Antibody Fv designs against the PH domain of mouse diacylglycerol kinase delta

Target, the diacylglycerol kinase delta PH domain: TILKEGMLTKQNNSFQRSKRRYFKLRGRTLYYAKTAKSIIFDEVDLTDASVAESSTKNVNNSFTVITPCRKLILCADNRKEMEDWIAALKTVQN

Starting Fv, with heavy (H:) and light (L:) chains each numbered sequentially: VH: QVQLQQSGAELVKPGASVKLSCKASGYTFTNDDIYWVKQRPGQGLEWIGEIDPKFDETNFNEKFKSKATLTVDKSSSTAYMQLSSLTSEDSAVYYCTREDPGGYWGQGTLVTVSA VL: DIQMTQSPASLSVSVGETVTITCRASENVGDYLAWYQQKQGKSPQLLVYAADSLADGVPSRFSGSGSGTQYSLKINSLQSEDFGSYYCQHMHGDRSTFGGGTKLEIK

Here is the predicted structure of the unmutated complex.
């Protein structure tokens, strides 16, 4: 069962680039790809993840998902959507 | 140490195709995009396009969509760019570069199109 | 594609002077803007990323500034090794564009 899905802006680690990605939260795994219909999705295990609103230079509605293996810097289209994503992610991080 | 090692210079005839390579080392190849840049003698830099090795996803400057084809071989950590239907306008140095971090660039490959 | 208008196209200056190079984008690029230096016969080298962050090993006399559609690279107290060409590049969205370049010559 999908807990939340939709487009988010994903930034690279150095903030040199951003791209739109489709995200899908199912179980304890965050999936993302170019589109909802993509064949290949990257998978991010949320075991031991932390999620928090973050300050990203010149970008509003930013939050960060940190796991032992990954760091994702994500931006929602508005504050409500950011808060909804953070809430959904927190329901599964532990 | 991150390195992008490009293939050697090419001398080719008009109408032919050429395939340039860019071998990456010193980082996890699928973690970052590779993009390609053209520079004609005495001219500026032109962004050709990029490939995301994780998703096999490409994006192109509209000018180059029908000229360039980008591929990767994940097992050898190598990106390729094929240029088709070569003309004298394609004579240039071609660079590969990685997006993150730090702006690491290959040394460039000179392509000369001559009858 | 987003157009990047870089000015001036060339500049002749003396060692010790301060230079400003500007780059205007046709659309907001969200500070996904980089500056490169290219010396003749060499690959470009990253100077600034994210509009105002200095790349590792770049001297502090270089600085980037700007936001939205207007960006600048400033070189304080120009050194003889600073001559060459300079380019801006946006990396916002699925595409990227370089500015036309600025050739910095020693007077």
């Amino acid at each position: 069962t999908i807990l939340k899905e939709g487009m988010l802006t994903k930034q690279n680690n150095s903030f040199q680039r951003s791209k739109r990605r489709y995200f899908k939260l199912r179980g304890r795994t965050l999936y993302y790809a170019k589109t909802a219909k993509s064949i290949i999705f990257d998978e991010v295990d949320l075991t031991d993840a932390s999620v928090a609103e973050s300050s990203t230079k010149n970008v509003n509605n930013s939050f960060t998902v940190i796991t032992p293996c990954r760091k994702l810097i994500l931006c929602a289209d508005n504050r409500k959507e950011m808060e909804d994503w953070i809430a959904a992610l927190k329901t599964v991080q532990n | 140490q991150v390195q992008l090692q490009q293939s050697g210079a090419e001398l080719v005839k008009p109408g032919a195709s050429v395939k340039l390579s860019c071998k990456a080392s010193g980082y996890t190849f699928t973690n970052d995009d590779i993009y390609w840049v053209k520079q004609r003698p005495g001219q500026g830099l032109e962004w050709i396009g990029e490939i995301d090795p994780k998703f096999d996803e490409t994006n192109f400057n509209e000018k180059f969509k029908s000229k360039a084809t980008l591929t990767v071989d994940k097992s050898s950590s190598t990106a390729y760019m094929q240029l088709s239907s070569l003309t004298s306008e394609d004579s240039a140095v071609y660079y590969c570069t990685r997006e993150d971090p730090g702006g690491y660039w290959g040394q460039g490959t000179l392509v000369t199109v001559s009858a | 594609d987003i157009q990047m208008t870089q000015s001036p196209a060339s500049l002749s200056v003396s060692v010790g002077e301060t230079v400003t190079i500007t780059c205007r984008a046709s659309e907001n690029v969200g500070d996904y803007l980089a500056w490169y230096q290219q010396k003749q016969g060499k690959s470009p080298q990253l100077l600034v990323y994210a509009a105002d962050s200095l790349a590792d090993g770049v001297p502090s006399r270089f600085s980037g500034s700007g936001s939205g559609t207007q960006y600048s690279l400033k070189i304080n107290s120009l050194q003889s090794e600073d001559f060459g060409s300079y380019y801006c590049q946006h990396m916002h969205g699925d595409r990227s564009t370089f500015g036309g370049g600025t050739k910095l010559e020693i007077k």

All structures and binding effects here are model predictions, and experiments might show something different.

The first design mutates H:glutamate 50 to lysine, H:aspartate 52 to asparagine, L:aspartate 31 to serine and L:aspartate 94 to leucine. It is predicted to bind far more weakly than the starting Fv, which remains the template for further mutations. In the template, H:Glu50 forms salt bridges with target Arg17 and Lys19, and H:Asp52 pairs with target Arg21. L:Asp31 hydrogen-bonds to target Asn58, and L:Asp94 has a backbone hydrogen bond with Arg17. The mutant cannot be placed reliably on the target. Removing acids and adding a lysine opposite a basic surface probably turns attraction into repulsion, though no single mutation can be blamed.

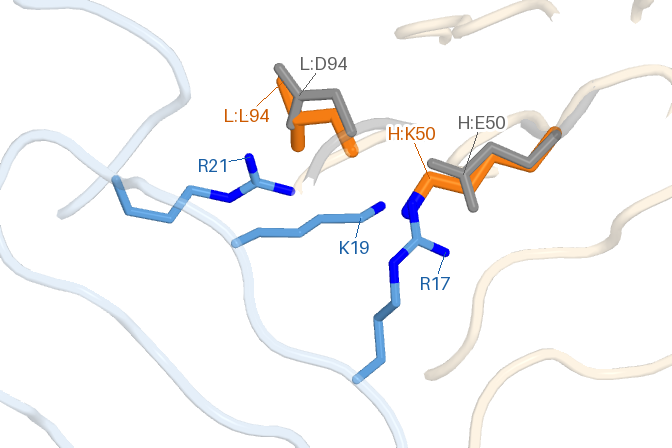
H:Glu50 to lysine and L:Asp94 to leucine, overlaid on the template pose near target Arg17, Lys19 and Arg21, with old side chains gray, new ones orange and target residues blue. These views use one predicted model apiece and draw its polar contacts as dashes; a bond that most other predictions lack is treated as absent in the text.

Mutating H:aspartate 56 to glycine leaves predicted affinity about the same. Neither residue makes a steady contact from this position in CDR-H2. Elsewhere, H:Asp52 loses its salt bridge to target Arg21 and L:His92 gains a hydrogen bond to target Ser18. This acid appears dispensable, and the template is unchanged.

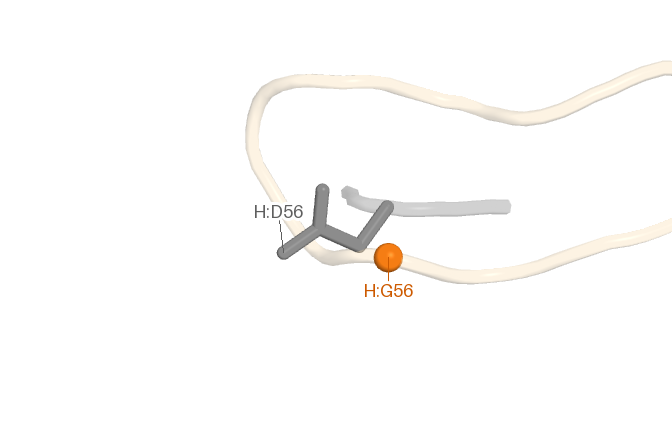
H:Asp56 to glycine, with no target residue near enough to be drawn.

With H:phenylalanine 55 to glycine, the modelled interface neither improves nor deteriorates appreciably. The ring lies against target Arg21, Tyr32, Ile40, Phe41 and Asp42, whereas glycine makes no lasting contact. The H:Asp52 bridge to Arg21 also goes, while H:Glu57 picks up a hydrogen bond to target Ser38. The contacts do not explain why so much packing can be lost at so little cost. The template keeps its phenylalanine.

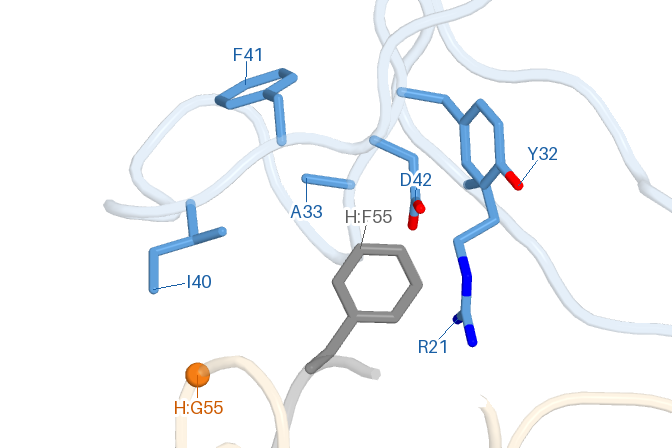
H:Phe55 to glycine, with target Arg21, Tyr32, Ile40, Phe41 and Asp42.

The next design combines H:aspartate 52 to leucine, H:aspartate 100 to methionine, L:aspartate 31 to glutamate and L:aspartate 94 to lysine. Together they are predicted to destabilize the complex severely, and none is kept. No dependable binding pose emerges. Leucine cannot replace the H:Asp52 salt bridge, and methionine is a poor substitute for H:Asp100, which rests against target Asn12 and hydrogen-bonds to Ser14. L:Lys94 also puts a positive charge where the template meets target Arg17. A poorer charge match is again a plausible cause.

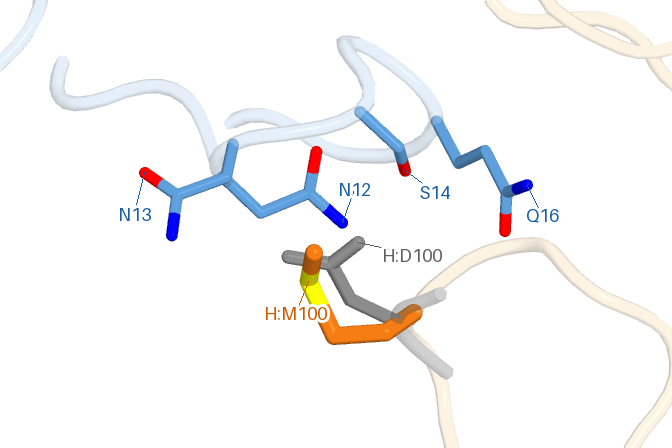
H:Asp100 to methionine, overlaid on the template pose beside target Asn12, Asn13, Ser14 and Gln16.

Pairing H:glutamate 50 to lysine with H:aspartate 52 to serine is expected to reduce affinity, so the template stands. Both mutations remove CDR-H2 acids that engage target Arg17, Lys19 and Arg21, and the binding pose is again uncertain. With the light chain untouched, this design shows that altering these two positions is enough to hurt the prediction. It does not separate the cost of the lost acids from that of the added lysine.

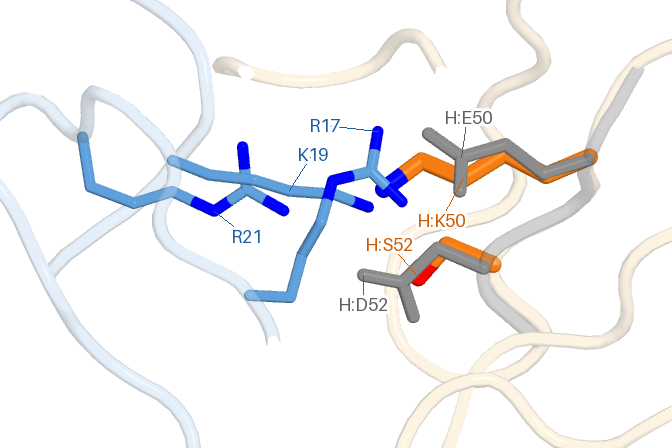
H:Glu50 to lysine and H:Asp52 to serine, overlaid on the template pose with target Arg17, Lys19 and Arg21.

Mutating H:asparagine 31 to tyrosine and H:glutamate 99 to valine is predicted to stabilize the complex, and this design becomes the template. H:Asn31 in CDR-H1 has no steady partner, but the larger tyrosine reaches target Arg70. In CDR-H3, valine gives up the glutamate's salt bridge to target Arg17 and instead packs against both Arg17 and Phe15. Target Lys19 trades H:Glu50 for H:Asp52, L:Asp31 gains a salt bridge to target Lys57, and H:Lys54 loses its bridge to target Asp42. The added nonpolar contact may outweigh the lost charge pairs, especially as H:Glu50 still serves Arg17. Either mutation could be responsible.

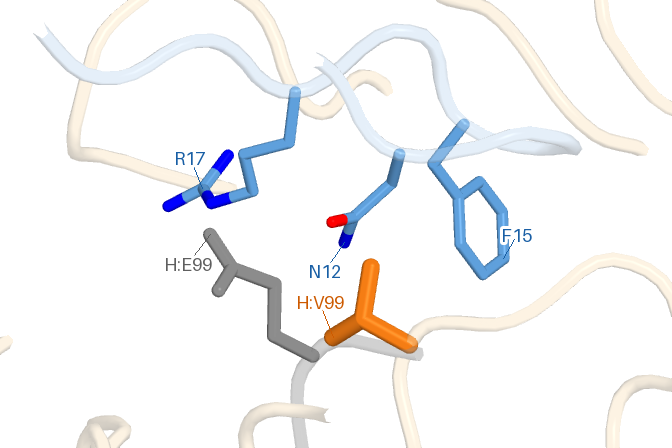
H:Glu99 to valine, with target Asn12, Phe15 and Arg17.

After mutation of H:glutamate 57 to serine, the modelled interface deteriorates sharply, and the design is set aside. The CDR-H2 glutamate forms a salt bridge with target Arg21 and lies against target Lys34. Serine still touches Lys34 but is short and uncharged, and the bridge disappears. H:Lys54 regains its pairing with target Asp42, which evidently does not compensate. Since this is a single mutation, it is good evidence that an acid suits this spot between basic side chains.

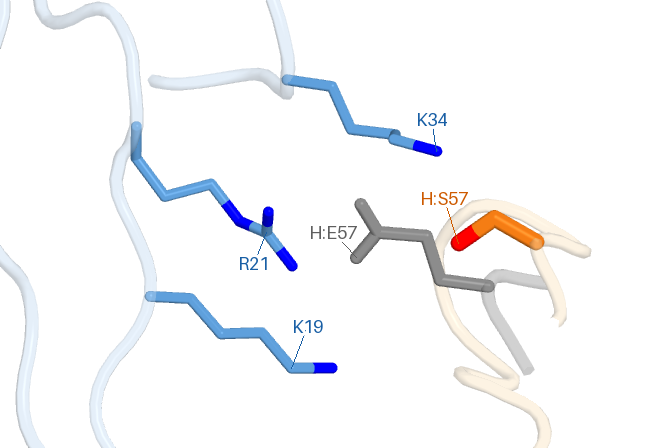
H:Glu57 to serine, with target Lys19, Arg21 and Lys34.

Changing H:lysine 54 to valine has essentially no effect on predicted binding. The lysine hydrogen-bonds to the backbone of target Phe41 and packs against Asp42, and valine keeps only the packing. The charged amine therefore seems to contribute little overall. The template retains the lysine.

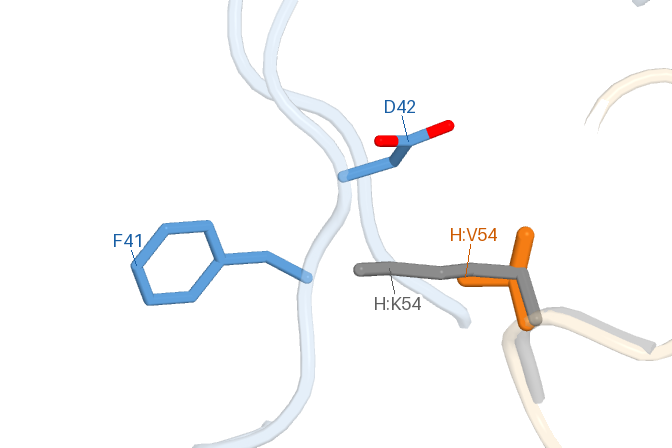
H:Lys54 to valine, with target Phe41 and Asp42.

A design with H:phenylalanine 55 to valine and H:proline 101 to asparagine is predicted to bind much more weakly and is not carried forward. In the current template the ring spans target Arg21, Tyr32, Ala33, Lys34, Ile40 and Phe41, of which valine reaches only Ile40. Position H:101 makes only glancing contact as either residue. The Fv shifts on the target, losing the bridges from H:Glu57 to Arg21 and from H:Asp52 to Lys19, along with the H:Tyr31 contact on Arg70. Because glycine at H:55 is tolerated in the starting Fv, the missing ring may not be the whole explanation. The proline could also help hold CDR-H3 in shape.

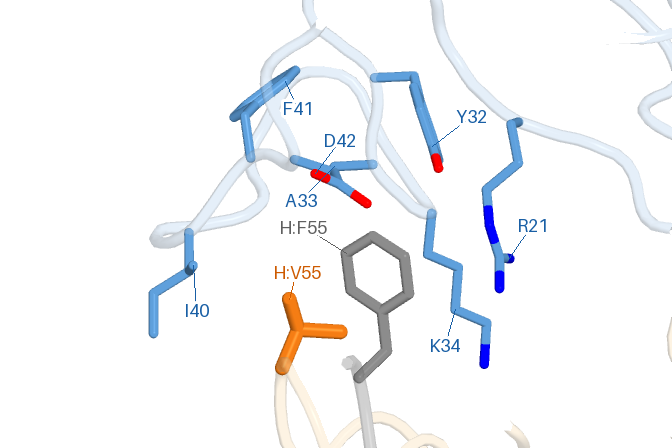
H:Phe55 to valine, with target Arg21, Tyr32, Lys34, Ile40 and Phe41.

The single mutation H:glutamate 57 to arginine is expected to reduce affinity greatly, leaving the template in place. No well-defined complex is obtained. The mutation removes the salt bridge to target Arg21 and introduces a positive charge where Arg21 and Lys34 would probably repel it. This agrees with the serine result in favoring a negative charge here.

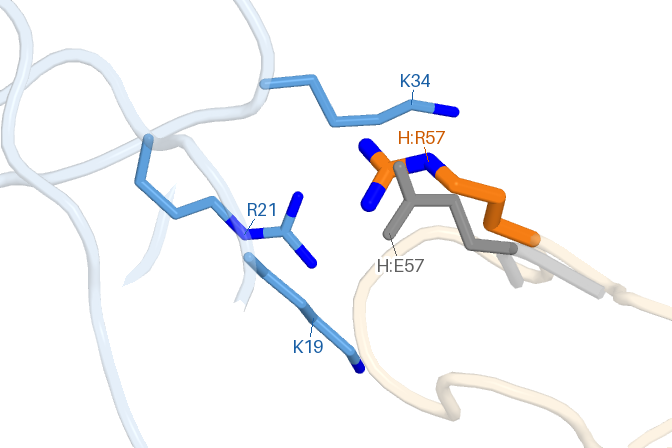
H:Glu57 to arginine, overlaid on the template pose with target Lys19, Arg21 and Lys34.

Mutating both H:glutamate 57 and L:aspartate 31 to tryptophan is predicted to destabilize the complex, and neither change is retained. H:Trp57 covers target Arg21, Tyr32, Ala33 and Lys34. L:Trp31 packs against target Lys57 and Asn58 and hydrogen-bonds to the Lys57 backbone. Each ring displaces a salt bridge, however, and the binding pose moves, separating H:Asp52 from Lys19 and Arg21. The extra packing may explain why the penalty is milder than with serine at H:57, but it does not appear to replace the charge pairing.

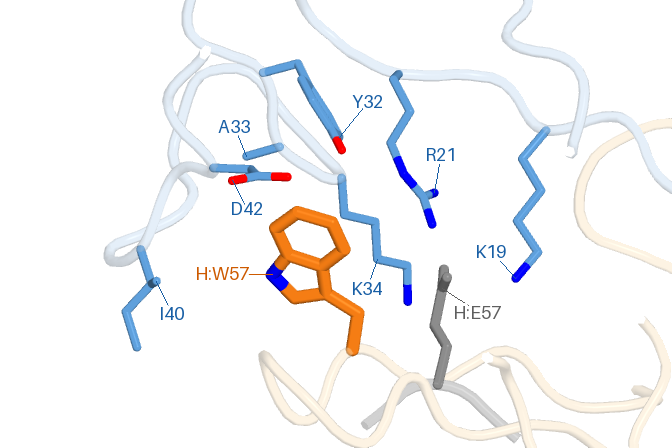
H:Glu57 to tryptophan, with target Arg21, Tyr32, Ala33 and Lys34.

The next design carries H:phenylalanine 55 to glutamate, H:valine 99 to tyrosine, L:tyrosine 32 to leucine and L:arginine 95 to isoleucine. The modelled interface deteriorates markedly, so the template stays. H:Glu55 loses the ring's packing and sits near the like-charged target Asp42. H:Tyr99 hydrogen-bonds to target Arg17 but no longer packs against Phe15. L:Leu32 also loses Phe15, along with a hydrogen bond to the target Gln16 backbone, and L:Ile95 lacks the backbone hydrogen bond that arginine makes with Arg17. The Fv settles in a different position. Charge repulsion and a looser hold on the Phe15 loop could both contribute.

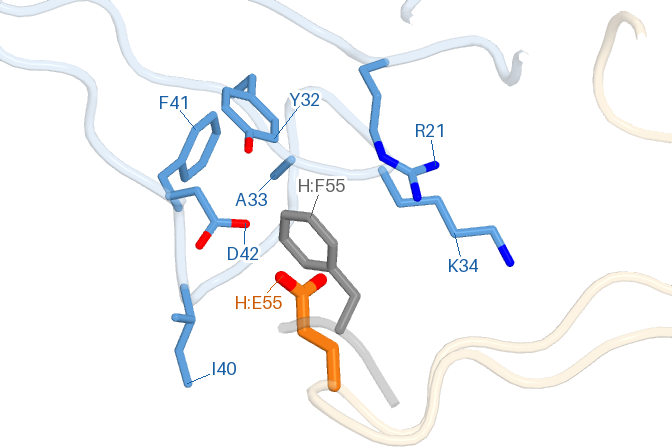
H:Phe55 to glutamate, with target Arg21, Tyr32, Ile40, Phe41 and Asp42.

Mutating H:aspartate 100 to asparagine is expected to enhance affinity, and the result becomes the template. The direct contacts hardly account for it: aspartate now only grazes target Ser14, and asparagine only grazes Asn13 and Phe15. The larger changes are nearby. H:Tyr31 gains a backbone hydrogen bond with target Asn12 and H:Asp32 hydrogen-bonds to Asn13 and Gln16, while some packing on Gln16 and Arg17 is lost. Removing an unpaired charge while keeping the side chain's shape may let this uncharged stretch of target loop fit more closely against the heavy chain.

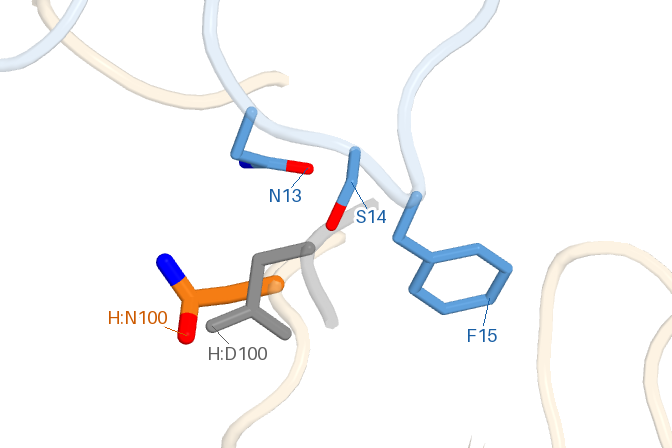
H:Asp100 to asparagine, with target Asn13, Ser14 and Phe15.

Combining H:aspartate 52 to glutamate, H:lysine 54 to valine, H:aspartate 56 to glycine and L:tyrosine 32 to arginine gives a design that is predicted to bind more tightly. All four pass into the template. H:Glu52 keeps the salt bridge to target Arg21 and now packs against Lys19 instead of pairing with it. H:Val54 rests on target Asp42, and H:Gly56 makes no steady contact. L:Tyr32 only brushes the target at this stage, whereas arginine hydrogen-bonds to the Gln16 backbone, and H:Tyr31 gains a backbone bond with Gln16 too. The valine and glycine are each neutral alone in earlier templates, which points toward H:Glu52 or L:Arg32, but neither is tested separately.

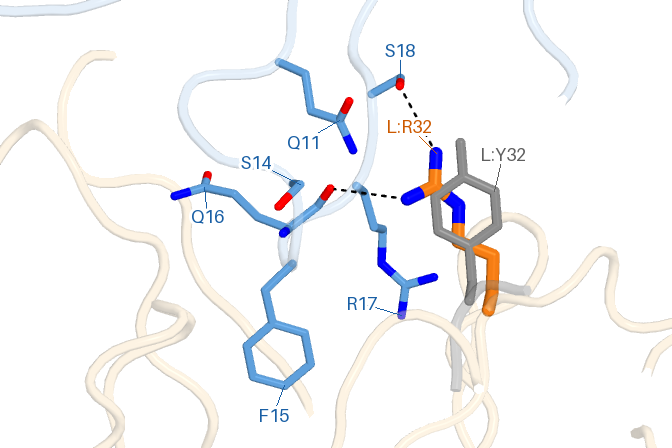
L:Tyr32 to arginine, with target Gln11, Phe15, Gln16, Arg17 and Ser18.

Mutating H:tyrosine 31 and H:phenylalanine 55, both to glutamate, is predicted to destabilize the complex strongly, and the template is kept. H:Glu31 preserves the backbone hydrogen bonds with target Asn12 and Gln16 but loses the packing on Arg70. H:Glu55 forms a salt bridge with target Arg21, yet H:Glu52 loses its own, so the arginine merely changes partners. The new acid also lies near target Asp42 and gives up the contacts with Ala33, Lys34 and Ile40. Extra negative charge seems a poor trade for aromatic packing here, even on a largely basic surface.

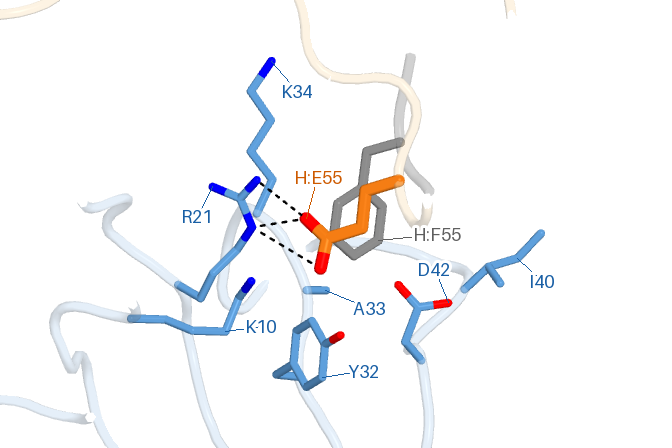
H:Phe55 to glutamate, with target Arg21, Tyr32, Lys34, Ile40 and Asp42.

The best design overall differs from the start by H:Tyr31, H:Glu52, H:Val54, H:Gly56, H:Val99, H:Asn100 and L:Arg32. Its interface is modelled with confidence, and it is predicted to bind far more tightly than the starting Fv.

Final sequence: VH: QVQLQQSGAELVKPGASVKLSCKASGYTFTYDDIYWVKQRPGQGLEWIGEIEPVFGETNFNEKFKSKATLTVDKSSSTAYMQLSSLTSEDSAVYYCTRVNPGGYWGQGTLVTVSA VL: DIQMTQSPASLSVSVGETVTITCRASENVGDRLAWYQQKQGKSPQLLVYAADSLADGVPSRFSGSGSGTQYSLKINSLQSEDFGSYYCQHMHGDRSTFGGGTKLEIK

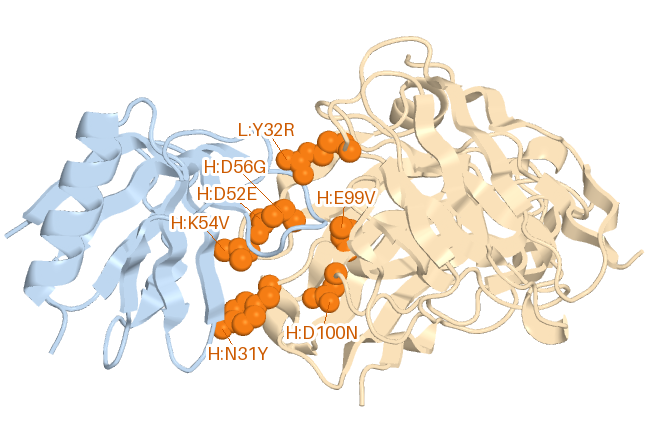
The final complex, with the target pale blue, the Fv pale orange and side chains that differ from the start as orange spheres.

The predictions favor a binder that meets target Arg17, Lys19 and Arg21 with acids, here H:Asp33, H:Glu50, H:Glu52 and H:Glu57. The evidence is clearest for glutamate at H:57. L:Asp31 and L:Asp52 similarly pair with target Lys57, though their individual value is untested.

Around the target loop from Asn12 to Arg17, the favored design offers nonpolar packing and hydrogen bonds. H:Val99, H:Pro101, L:Ala34, L:Leu46, L:Tyr49 and L:Met91 surround Phe15, while H:Tyr31, H:Asp32, L:Arg32 and the CDR-L3 backbone supply polar contacts. A neutral amide is preferred to an acid at H:100. Aromatic side chains at H:31 and H:55 cover target Arg70 and the Tyr32 and Ile40 patch, although neither is shown to be essential alone, and H:54 and H:56 accept smaller, uncharged residues.

The predictions argue against positive charge at H:57 and probably H:50, and against stripping the acids that face the basic cluster. They also suggest avoiding an acid at H:55, where it would sit beside target Asp42.